The target is a DUF192 domain-containing protein from unclassified Chlamydiota.

Target sequence: MYRSIFFLAFSFAFATQIQVGNEILTVEIAKTHETRAEGLMGREYLADGHGMLFIYEKEQRLVFWMKNTLIPLSIAFFDANKTCINVLDMELPIGKTLIRYRSTAPALYALEVPLGWFEKHGIDRGTKFTFLDQTNPIE

Starting minibinder: DEFQKEMEDRVEDLSESLEDIMDYLFNSEPNEEQLEYRKKVRKFIEKEIKDYEKLIKKYSKSDSEESKKMLELSKDLRNIYKDYYYMIKLPEL

In silico complex, binder last:
């Protein structure tokens, strides 16, 4: 009982499928201030075909960084129409400098995947994504 | 319209200020001065969140166009503060 309640309260079990261009991804959803701030920090592994979709309350310029992130990632930013704005590769930091990774226009979504996944699948500005799962909690 | 532009500018100004604070907090090795500054920033952000939640409650009670605009601005600013609150709450190493 208590363990089950604790697990549900942290909701890391919220995963859904999205289609990005011609590819299907299984993504964890980060839609609260806390889950967005945590992101993929501390993760030692992220499987091919998996990622994290960040969902915001309103379109805004987004800034990401790789603090406490142990795996190299790529990020794509999407506007409210689910159209990709820009894509950036986020390599593991060397030394103490934290690099800021920004959307080049107001975005409603950000998608993190293993480094190089977007390039491998030809995903860049103009690519659309769609939700494939009706149980997806969208605010 | 000019009011909508002003609102967007104020939200962007806050975001830029908080980004600069985050740069300071996370681009150097922690030391006693930086940790103390982090506590002050966290307390400040907590107060701002509480104040904007009161404004959100206040403006939610009216259907006027002015109240609707102030409600949305208050929510935008509160949400920016909340995102940064969690980024500085427990960074630890």
């Amino acid at each position: 009982m208590y363990r089950s309640i604790f697990f549900l309260a942290f909701s890391f079990a919220f995963a859904t499928q999205i289609q990005v261009g011609n590819e299907i991804l299984t993504v964890e959803i980060a839609k609260t201030h806390e889950t967005r701030a945590e992101g993929l920090m501390g993760r030692e592994y992220l499987a091919d075909g998996h990622g994290m979709l960040f969902i915001y309350e309103k379109e805004q310029r987004l800034v990401f960084w790789m603090k406490n992130t142990l795996i190299p990632l790529s990020i794509a930013f999407f506007d409210a129409n689910k159209t990709c704005i820009n894509v950036l590769d986020m390599e593991l930091p060397i030394g103490k400098t934290l690099i800021r990774y920004r959307s080049t226009a107001p975005a409603l979504y950000a998608l993190e995947v293993p480094l190089g996944w977007f390039e491998k699948h030809g995903i860049d500005r103009g690519t659309k994504f769609t939700f494939l799962d009706q149980t997806n909690p969208i605010e | 319209d000019e009011f909508q532009k002003e609102m967007e500018d104020r939200v962007e100004d806050l975001s830029e200020s908080l980004e600069d604070i985050m740069d300071y907090l996370f681009n150097s090795e922690p030391n006693e001065e930086q940790l103390e500054y982090r506590k002050k920033v966290r307390k400040f952000i907590e107060k701002e969140i509480k104040d904007y939640e009161k404004l959100i409650k206040k403006y939610s009670k009216s259907d006027s166009e002015e109240s609707k605009k102030m409600l949305e601005l208050s929510k935008d600013l509160r949400n920016i503060y909340k995102d940064y609150y969690y980024m500085i709450k427990l960074p630890e190493l």

All structures and binding outcomes here are model predictions, not measurements.

The first candidate combines p.Met22Gly and p.Asp83Leu in the binder. Predicted affinity decreases sharply, so the starting design remains the baseline. Met22, on helix 1, lies against the target's Trp65, while Asp83, on helix 3, hydrogen-bonds to the target's His33 and forms a salt bridge with its Arg36. Glycine has no side chain to pack and leucine has no charge to offer, so either change could explain why the model cannot place this candidate reliably.

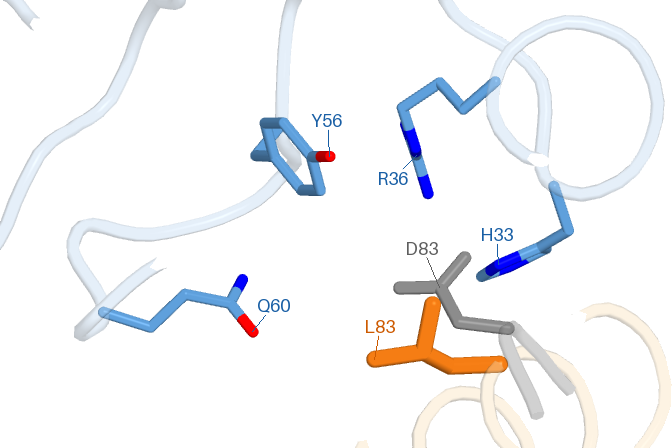
The change p.Asp83Leu, overlaid on the baseline pose near the target's His33 and Arg36, with the old side chain gray, the new one orange and target residues blue. Each close-up shows one of several predicted models, with close polar atoms joined by dashes; the description keeps to bonds found in a majority of the models.

With p.Glu29Arg and p.Tyr86Ile, computed binding goes down steeply. In the baseline, the loop residue Glu29 pairs with the target's Lys96, and Tyr86, on helix 3, rests on the target's His33 and Glu34. Arginine would put like charges together, and isoleucine lacks the broad face of a ring. No dependable pose emerges to tell these explanations apart.

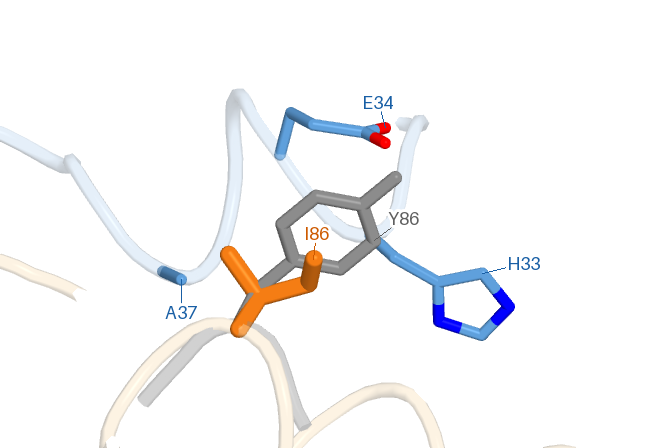
The change p.Tyr86Ile beside the target's His33, Glu34 and Ala37.

A candidate carrying p.Pro91Met and p.Leu93Gln outperforms the baseline in silico. Pro91, at the end of helix 3, only grazes the target's Asn68, whereas the longer, flexible methionine reaches the target's Met41, Trp65 and Lys67. The binder's Asn27 also gains packing against the target's Thr97. Position 93 makes no lasting contact in either form, so the added nonpolar packing is the likelier explanation, though the changes are not tested separately. Both enter the baseline.

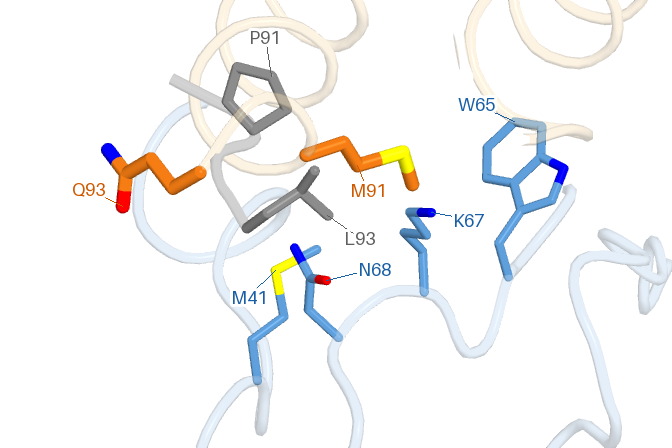
The changes p.Pro91Met and p.Leu93Gln, with the target's Met41, Trp65, Lys67 and Asn68.

Next come p.Asp23Ser, p.Asn27Asp and p.Asp83Glu, and predicted affinity decreases. On helix 1, Ser23 offers the target's Arg100 a hydrogen bond in place of a salt bridge. Asp27 loses asparagine's packing on the target's Thr97 and Leu98 and its hydrogen bond to the Leu98 backbone, perhaps because a carboxylate cannot act as a donor. Glu83 preserves the bonds to the target's His33 and Arg36, which points toward helix 1, although the binder's Asp76 also stops packing on the target's Lys58.

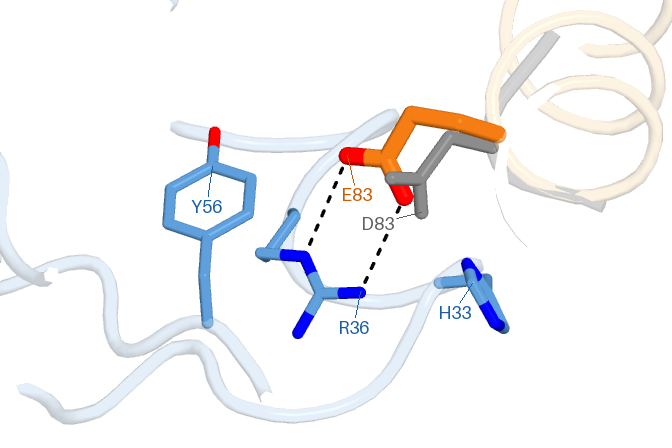
The change p.Asp83Glu among the target's His33, Arg36 and Tyr56.

The pair p.Glu72Ala and p.Lys82Gly makes the binder far less likely to bind, by the model. Both lie on helix 3. Alanine gives up Glu72's salt bridge to the target's Lys58, and glycine removes most of Lys82's packing on the target's His33. Glycine also tends to destabilize helices. New contacts from the binder's Phe26 and Leu90 apparently do not compensate.

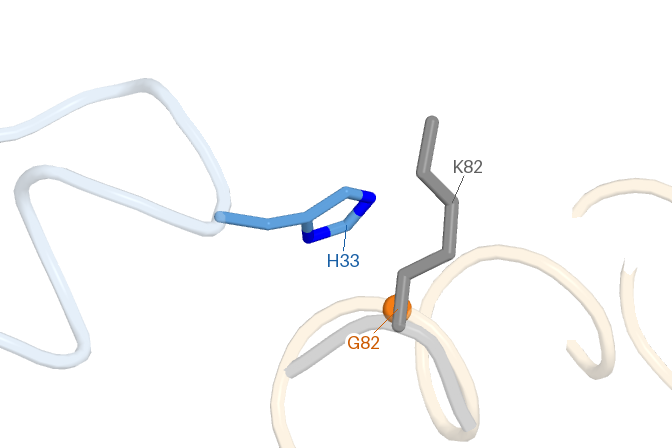
The change p.Lys82Gly next to the target's His33.

When p.Glu19Lys accompanies p.Asp23Asn, the candidate underperforms badly in silico. Both original acids, on helix 1, form salt bridges to the target's Arg100, and Glu19 also pairs with its Arg102. Lys19 still packs on the target's Val63 and Trp65, but brings positive charge to an already positive patch, while the neutral Asn23 rests on the target's Leu98. The binder's Glu16 takes over the arginines, yet its Asn27 loses the backbone hydrogen bond. The patch seems to favor acids in their original places.

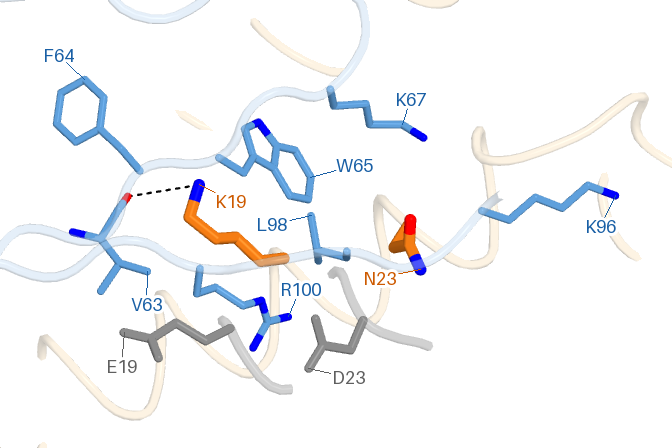
The changes p.Glu19Lys and p.Asp23Asn near the target's Val63, Trp65, Leu98 and Arg100.

Combining p.Asp23Leu with p.Asp83Ser sends computed binding far down. Each aspartate normally pairs with a target arginine, Asp23 with Arg100 and Asp83 with Arg36. Neither replacement is charged, so both helices probably lose an anchor, and the model finds no convincing arrangement for the complex.

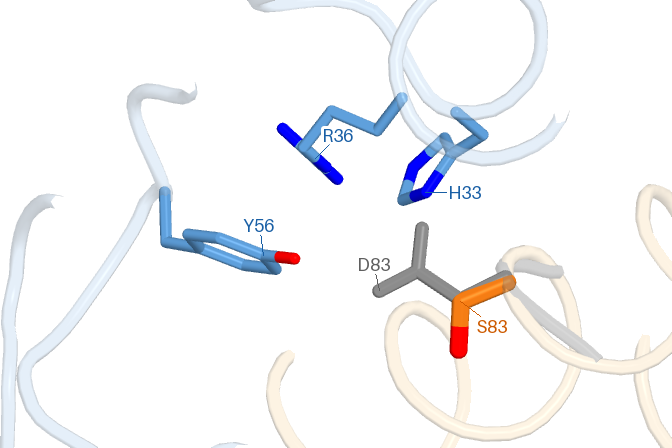
The change p.Asp83Ser, overlaid on the baseline pose by the target's His33, Arg36 and Tyr56.

For p.Phe26Met, p.Glu72Gln and p.Met87Pro together, predicted affinity decreases greatly. Met26, on helix 1, packs on the target's Trp65, where phenylalanine had only light contacts nearby. However, Gln72 loses the salt bridge to the target's Lys58, and Pro87 keeps methionine's contact with the target's Ala37 but not with Trp65. Proline lacks a backbone amide hydrogen and may distort helix 3. The binder's Asp20 and Asn27 also lose polar contacts, so the damage is hard to assign.

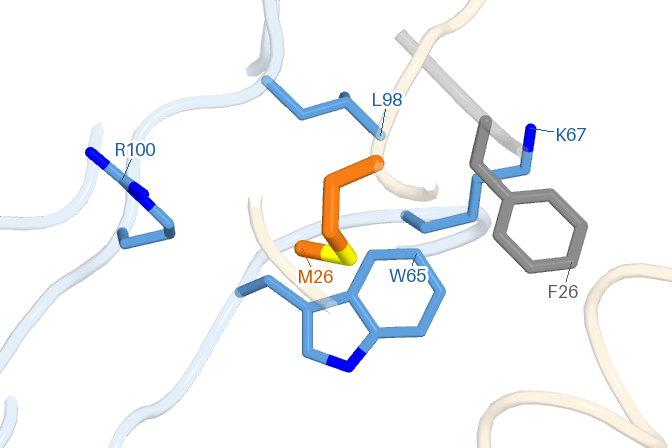
The change p.Phe26Met with the target's Trp65, Lys67, Leu98 and Arg100.

The binder changes p.Met7Ala, p.Leu55Lys and p.Ser67Asp make the candidate more likely to bind, by the model. They fall on helices 1, 2 and 3, respectively, and none touches the target consistently before or after. The contacts do not explain the gain, although an effect on the binder's own fold is possible. All three are carried forward.

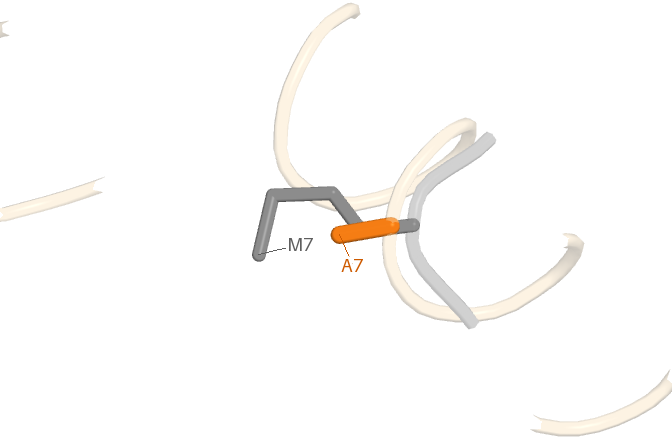
The change p.Met7Ala, with no target residue close enough to be drawn.

With p.Lys82Arg and p.Tyr86Phe, the binder underperforms the new baseline in silico. Both changes are conservative: Arg82 still packs on the target's His33, and Phe86 on its His33 and Glu34. The missing tyrosine hydroxyl or arginine's bulkier tip might matter, but the unchanged contacts leave the decline unexplained.

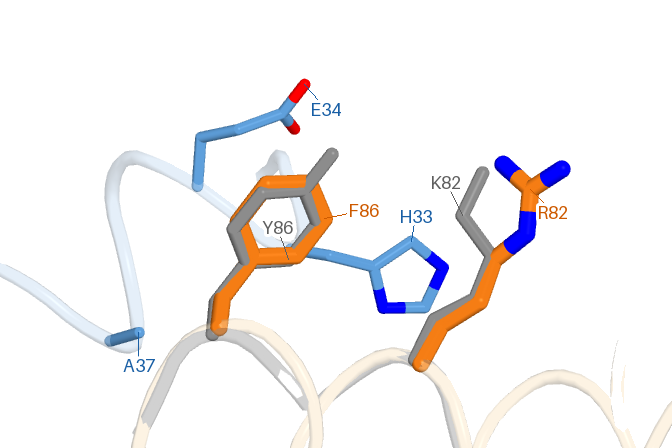
The changes p.Tyr86Phe and p.Lys82Arg beside the target's His33, Glu34 and Ala37.

Introducing p.Pro30Glu and p.Glu48Gln sends computed binding up substantially. Neither position, in the loop after helix 1 and on helix 2, contacts the target steadily, yet the interface shifts. The binder's Asp23 gains a hydrogen bond to the target's Trp65 and packs on its Arg100, and the binder's Phe26 settles against Trp65. Meanwhile, the binder's Glu29 and Met91 release the target's Lys96 and Lys67, respectively. Removing a rigid proline may let helix 1 seat better, though the effect of Gln48 cannot be separated out. This candidate becomes the baseline.

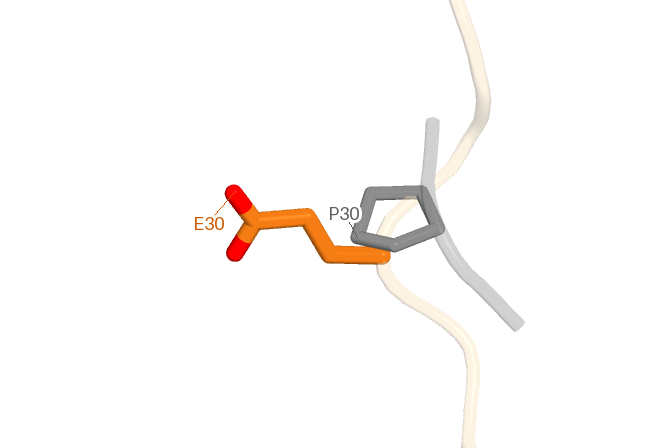
The change p.Pro30Glu, with the earlier binder overlaid on the new pose and no target residue in range.

On helix 3, p.Tyr84Met and p.Leu90Phe together decrease predicted affinity markedly. Phe90 extends leucine's contacts with the target's Ala37 and Glu38 to its Glu34 and Met41, and makes a backbone hydrogen bond to its Asn68. Met84, however, loses tyrosine's packing on the target's Trp65, and the binder's Phe26 leaves Trp65 and Lys67. Extra contacts elsewhere do not seem to make up for losing these aromatic partners of the tryptophan.

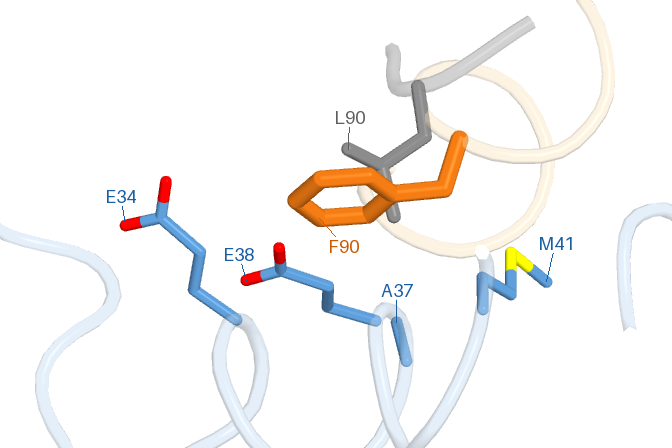
The change p.Leu90Phe against the target's Glu34, Ala37, Glu38 and Met41.

The candidate with p.Met22Ile and p.Asp83Tyr is much less likely to bind, by the model. Branched isoleucine may fit the target's Trp65 differently from methionine, while bulky, neutral tyrosine cannot reproduce the salt bridge to the target's Arg36. As with leucine and serine at position 83, the model settles on no reliable pose.

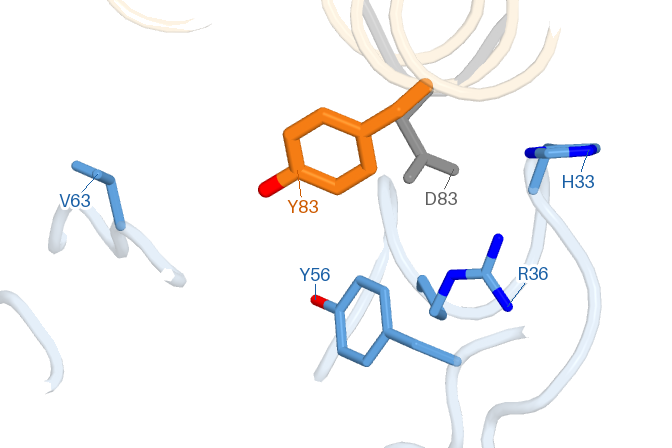
The change p.Asp83Tyr, overlaid on the baseline pose near the target's His33, Arg36 and Tyr56.

Pairing p.Phe26Asp with p.Asp76Pro brings computed binding down heavily. Phe26 normally covers the target's Trp65 and Lys67, a role poorly suited to a small, charged side chain. Asp76 packs on the target's Lys58 and pairs with its charge, and proline both removes that acid and risks kinking helix 3. The placement of this candidate is too uncertain to show new contacts.

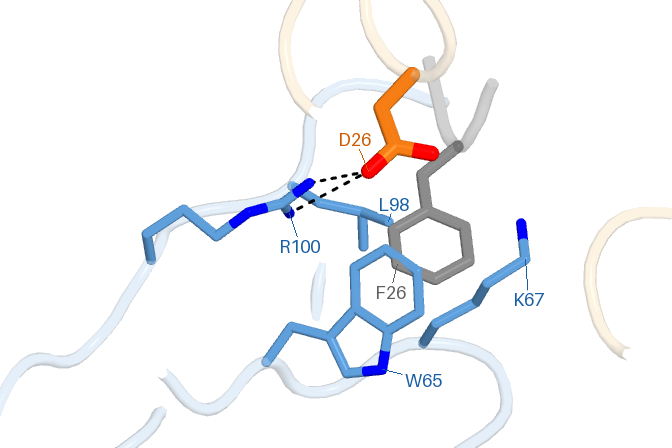
The change p.Phe26Asp by the target's Trp65, Lys67 and Leu98.

A binder with p.Phe26Leu and p.Tyr86Gly underperforms by a wide margin in silico. Leucine keeps the packing on the target's Trp65 and Lys67 and adds its Leu98. Glycine, in contrast, abandons the target's His33 and Glu34 and merely brushes its Ala37. Losing Tyr86 is the more visible cause, though leucine is not thereby shown to be harmless.

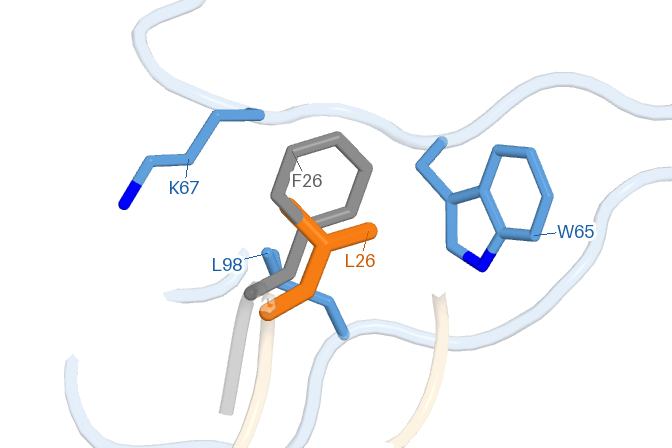
The change p.Phe26Leu among the target's Trp65, Lys67 and Leu98.

Under p.Met22Ile, p.Phe26Val and p.Asn79Ser, predicted affinity decreases steeply. Ile22 still packs on the target's Trp65, but the short Val26 leaves Trp65 and Lys67 for the target's Leu98. On helix 3, Ser79 gives up asparagine's packing on the target's His33 and Glu57 for only glancing contacts. The smaller side chains probably lack the reach to fill these sites.

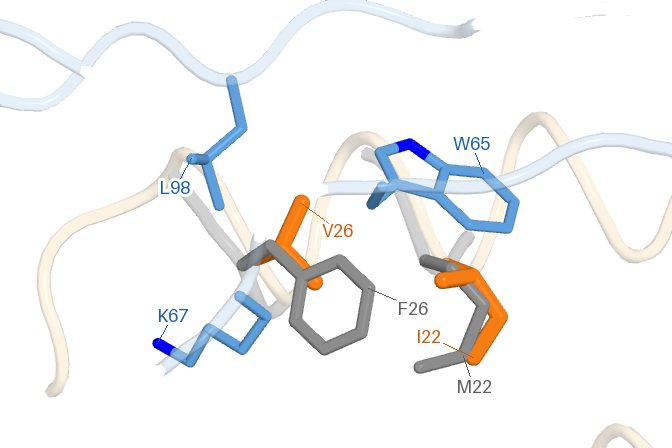
The changes p.Phe26Val and p.Met22Ile with the target's Trp65, Lys67 and Leu98.

With p.Asp83Gln and p.Met87Val, computed binding goes down drastically, and no trustworthy pose remains. Glutamine could still hydrogen-bond to the target's His33 but cannot form a salt bridge with its Arg36, and valine may be too short to reach Trp65 as Met87 does. The similarly sized glutamate kept the contacts at position 83, which suggests that charge matters there.

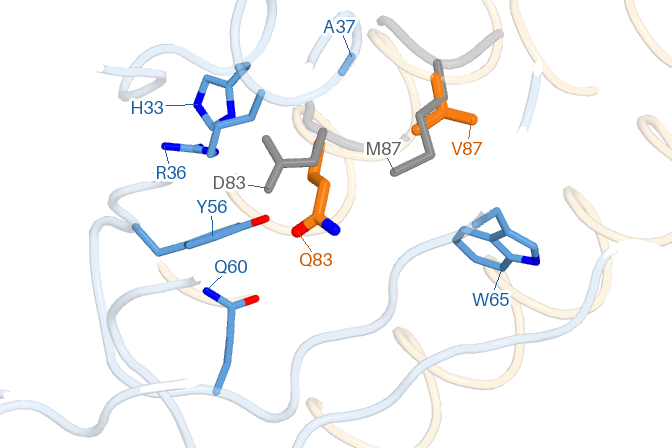
The changes p.Asp83Gln and p.Met87Val, overlaid on the baseline pose near the target's His33, Arg36 and Trp65.

The changes p.Asn27Ser and p.Ile80Phe leave the candidate far less likely to bind, by the model. Ser27 touches the target's Lys96 instead of its Thr97 and Leu98, and the backbone hydrogen bond disappears. On helix 3, Phe80 loses even isoleucine's faint contact with the target's Gln60. The binder's Met22 and Asp23 also lose packing, suggesting that helix 1 has loosened.

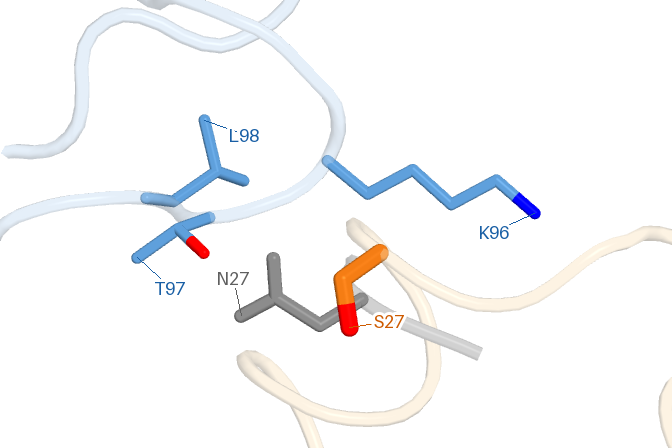
The change p.Asn27Ser beside the target's Lys96, Thr97 and Leu98.

A candidate bearing p.Asp23Ala and p.Asp76Tyr underperforms severely in silico. Ala23 loses the hydrogen bond to the target's Trp65 and the salt bridge to its Arg100. Tyr76 packs on the target's Lys58 and Gln60 and hydrogen-bonds to its Glu59 backbone, but gives up the charge pairing with Lys58. These new contacts seem a poor exchange for the acids.

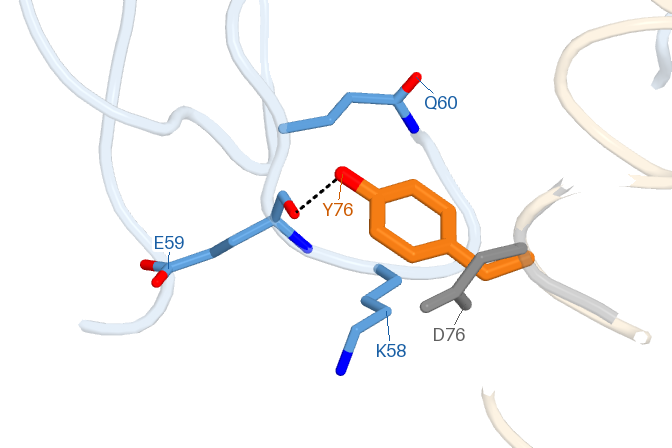
The change p.Asp76Tyr with the target's Lys58, Glu59 and Gln60.

The best design overall carries p.Met7Ala, p.Pro30Glu, p.Glu48Gln, p.Leu55Lys, p.Ser67Asp, p.Pro91Met and p.Leu93Gln. It far outperforms the starting design in silico, and its interface is modelled with confidence.

Final minibinder: DEFQKEAEDRVEDLSESLEDIMDYLFNSEENEEQLEYRKKVRKFIEKQIKDYEKKIKKYSKSDSEEDKKMLELSKDLRNIYKDYYYMIKLMEQ

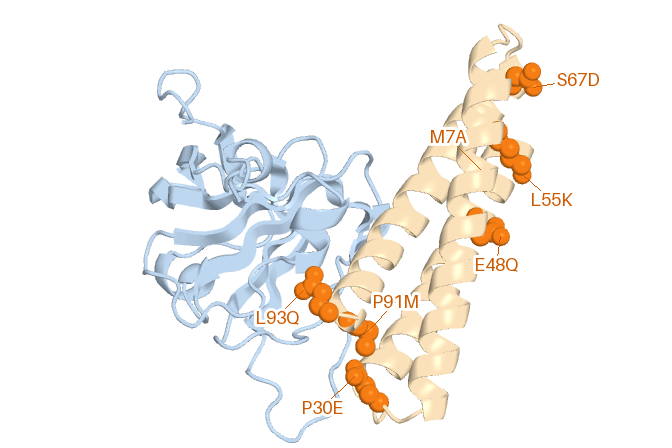
The final complex, with the target pale blue, the binder pale orange and side chains that differ from the start as orange spheres.

The predictions favor a binder that surrounds the target's Trp65 with large nonpolar or aromatic side chains and meets its positive charges with acids. Met22 and Phe26 on helix 1, with Tyr84 and Met87 on helix 3, supply that packing. The binder's Glu19, Asp20 and Asp23 face the target's Arg100, with Glu19 also reaching Arg102, while its Glu72 and Asp76 face the target's Lys58. Binder position 83 appears to need a carboxylate for the target's His33 and Arg36, since every candidate with a neutral residue there lacks a reliable pose.

Around these anchors, the predictions favor keeping the binder's Asn27 for the target's Leu98 backbone, its Asn79, Lys82 and Tyr86 against the target's His33, and its Leu90 against the target's Ala37 and Glu38. They disfavor neutralizing or reversing the acids, shrinking the packing residues, and putting glycine or proline into the contact helices. The predicted gains all come from positions with little or no initial target contact, so such positions are worth exploring while the anchors stay intact. Because every candidate combines changes, these preferences for individual positions remain inferences.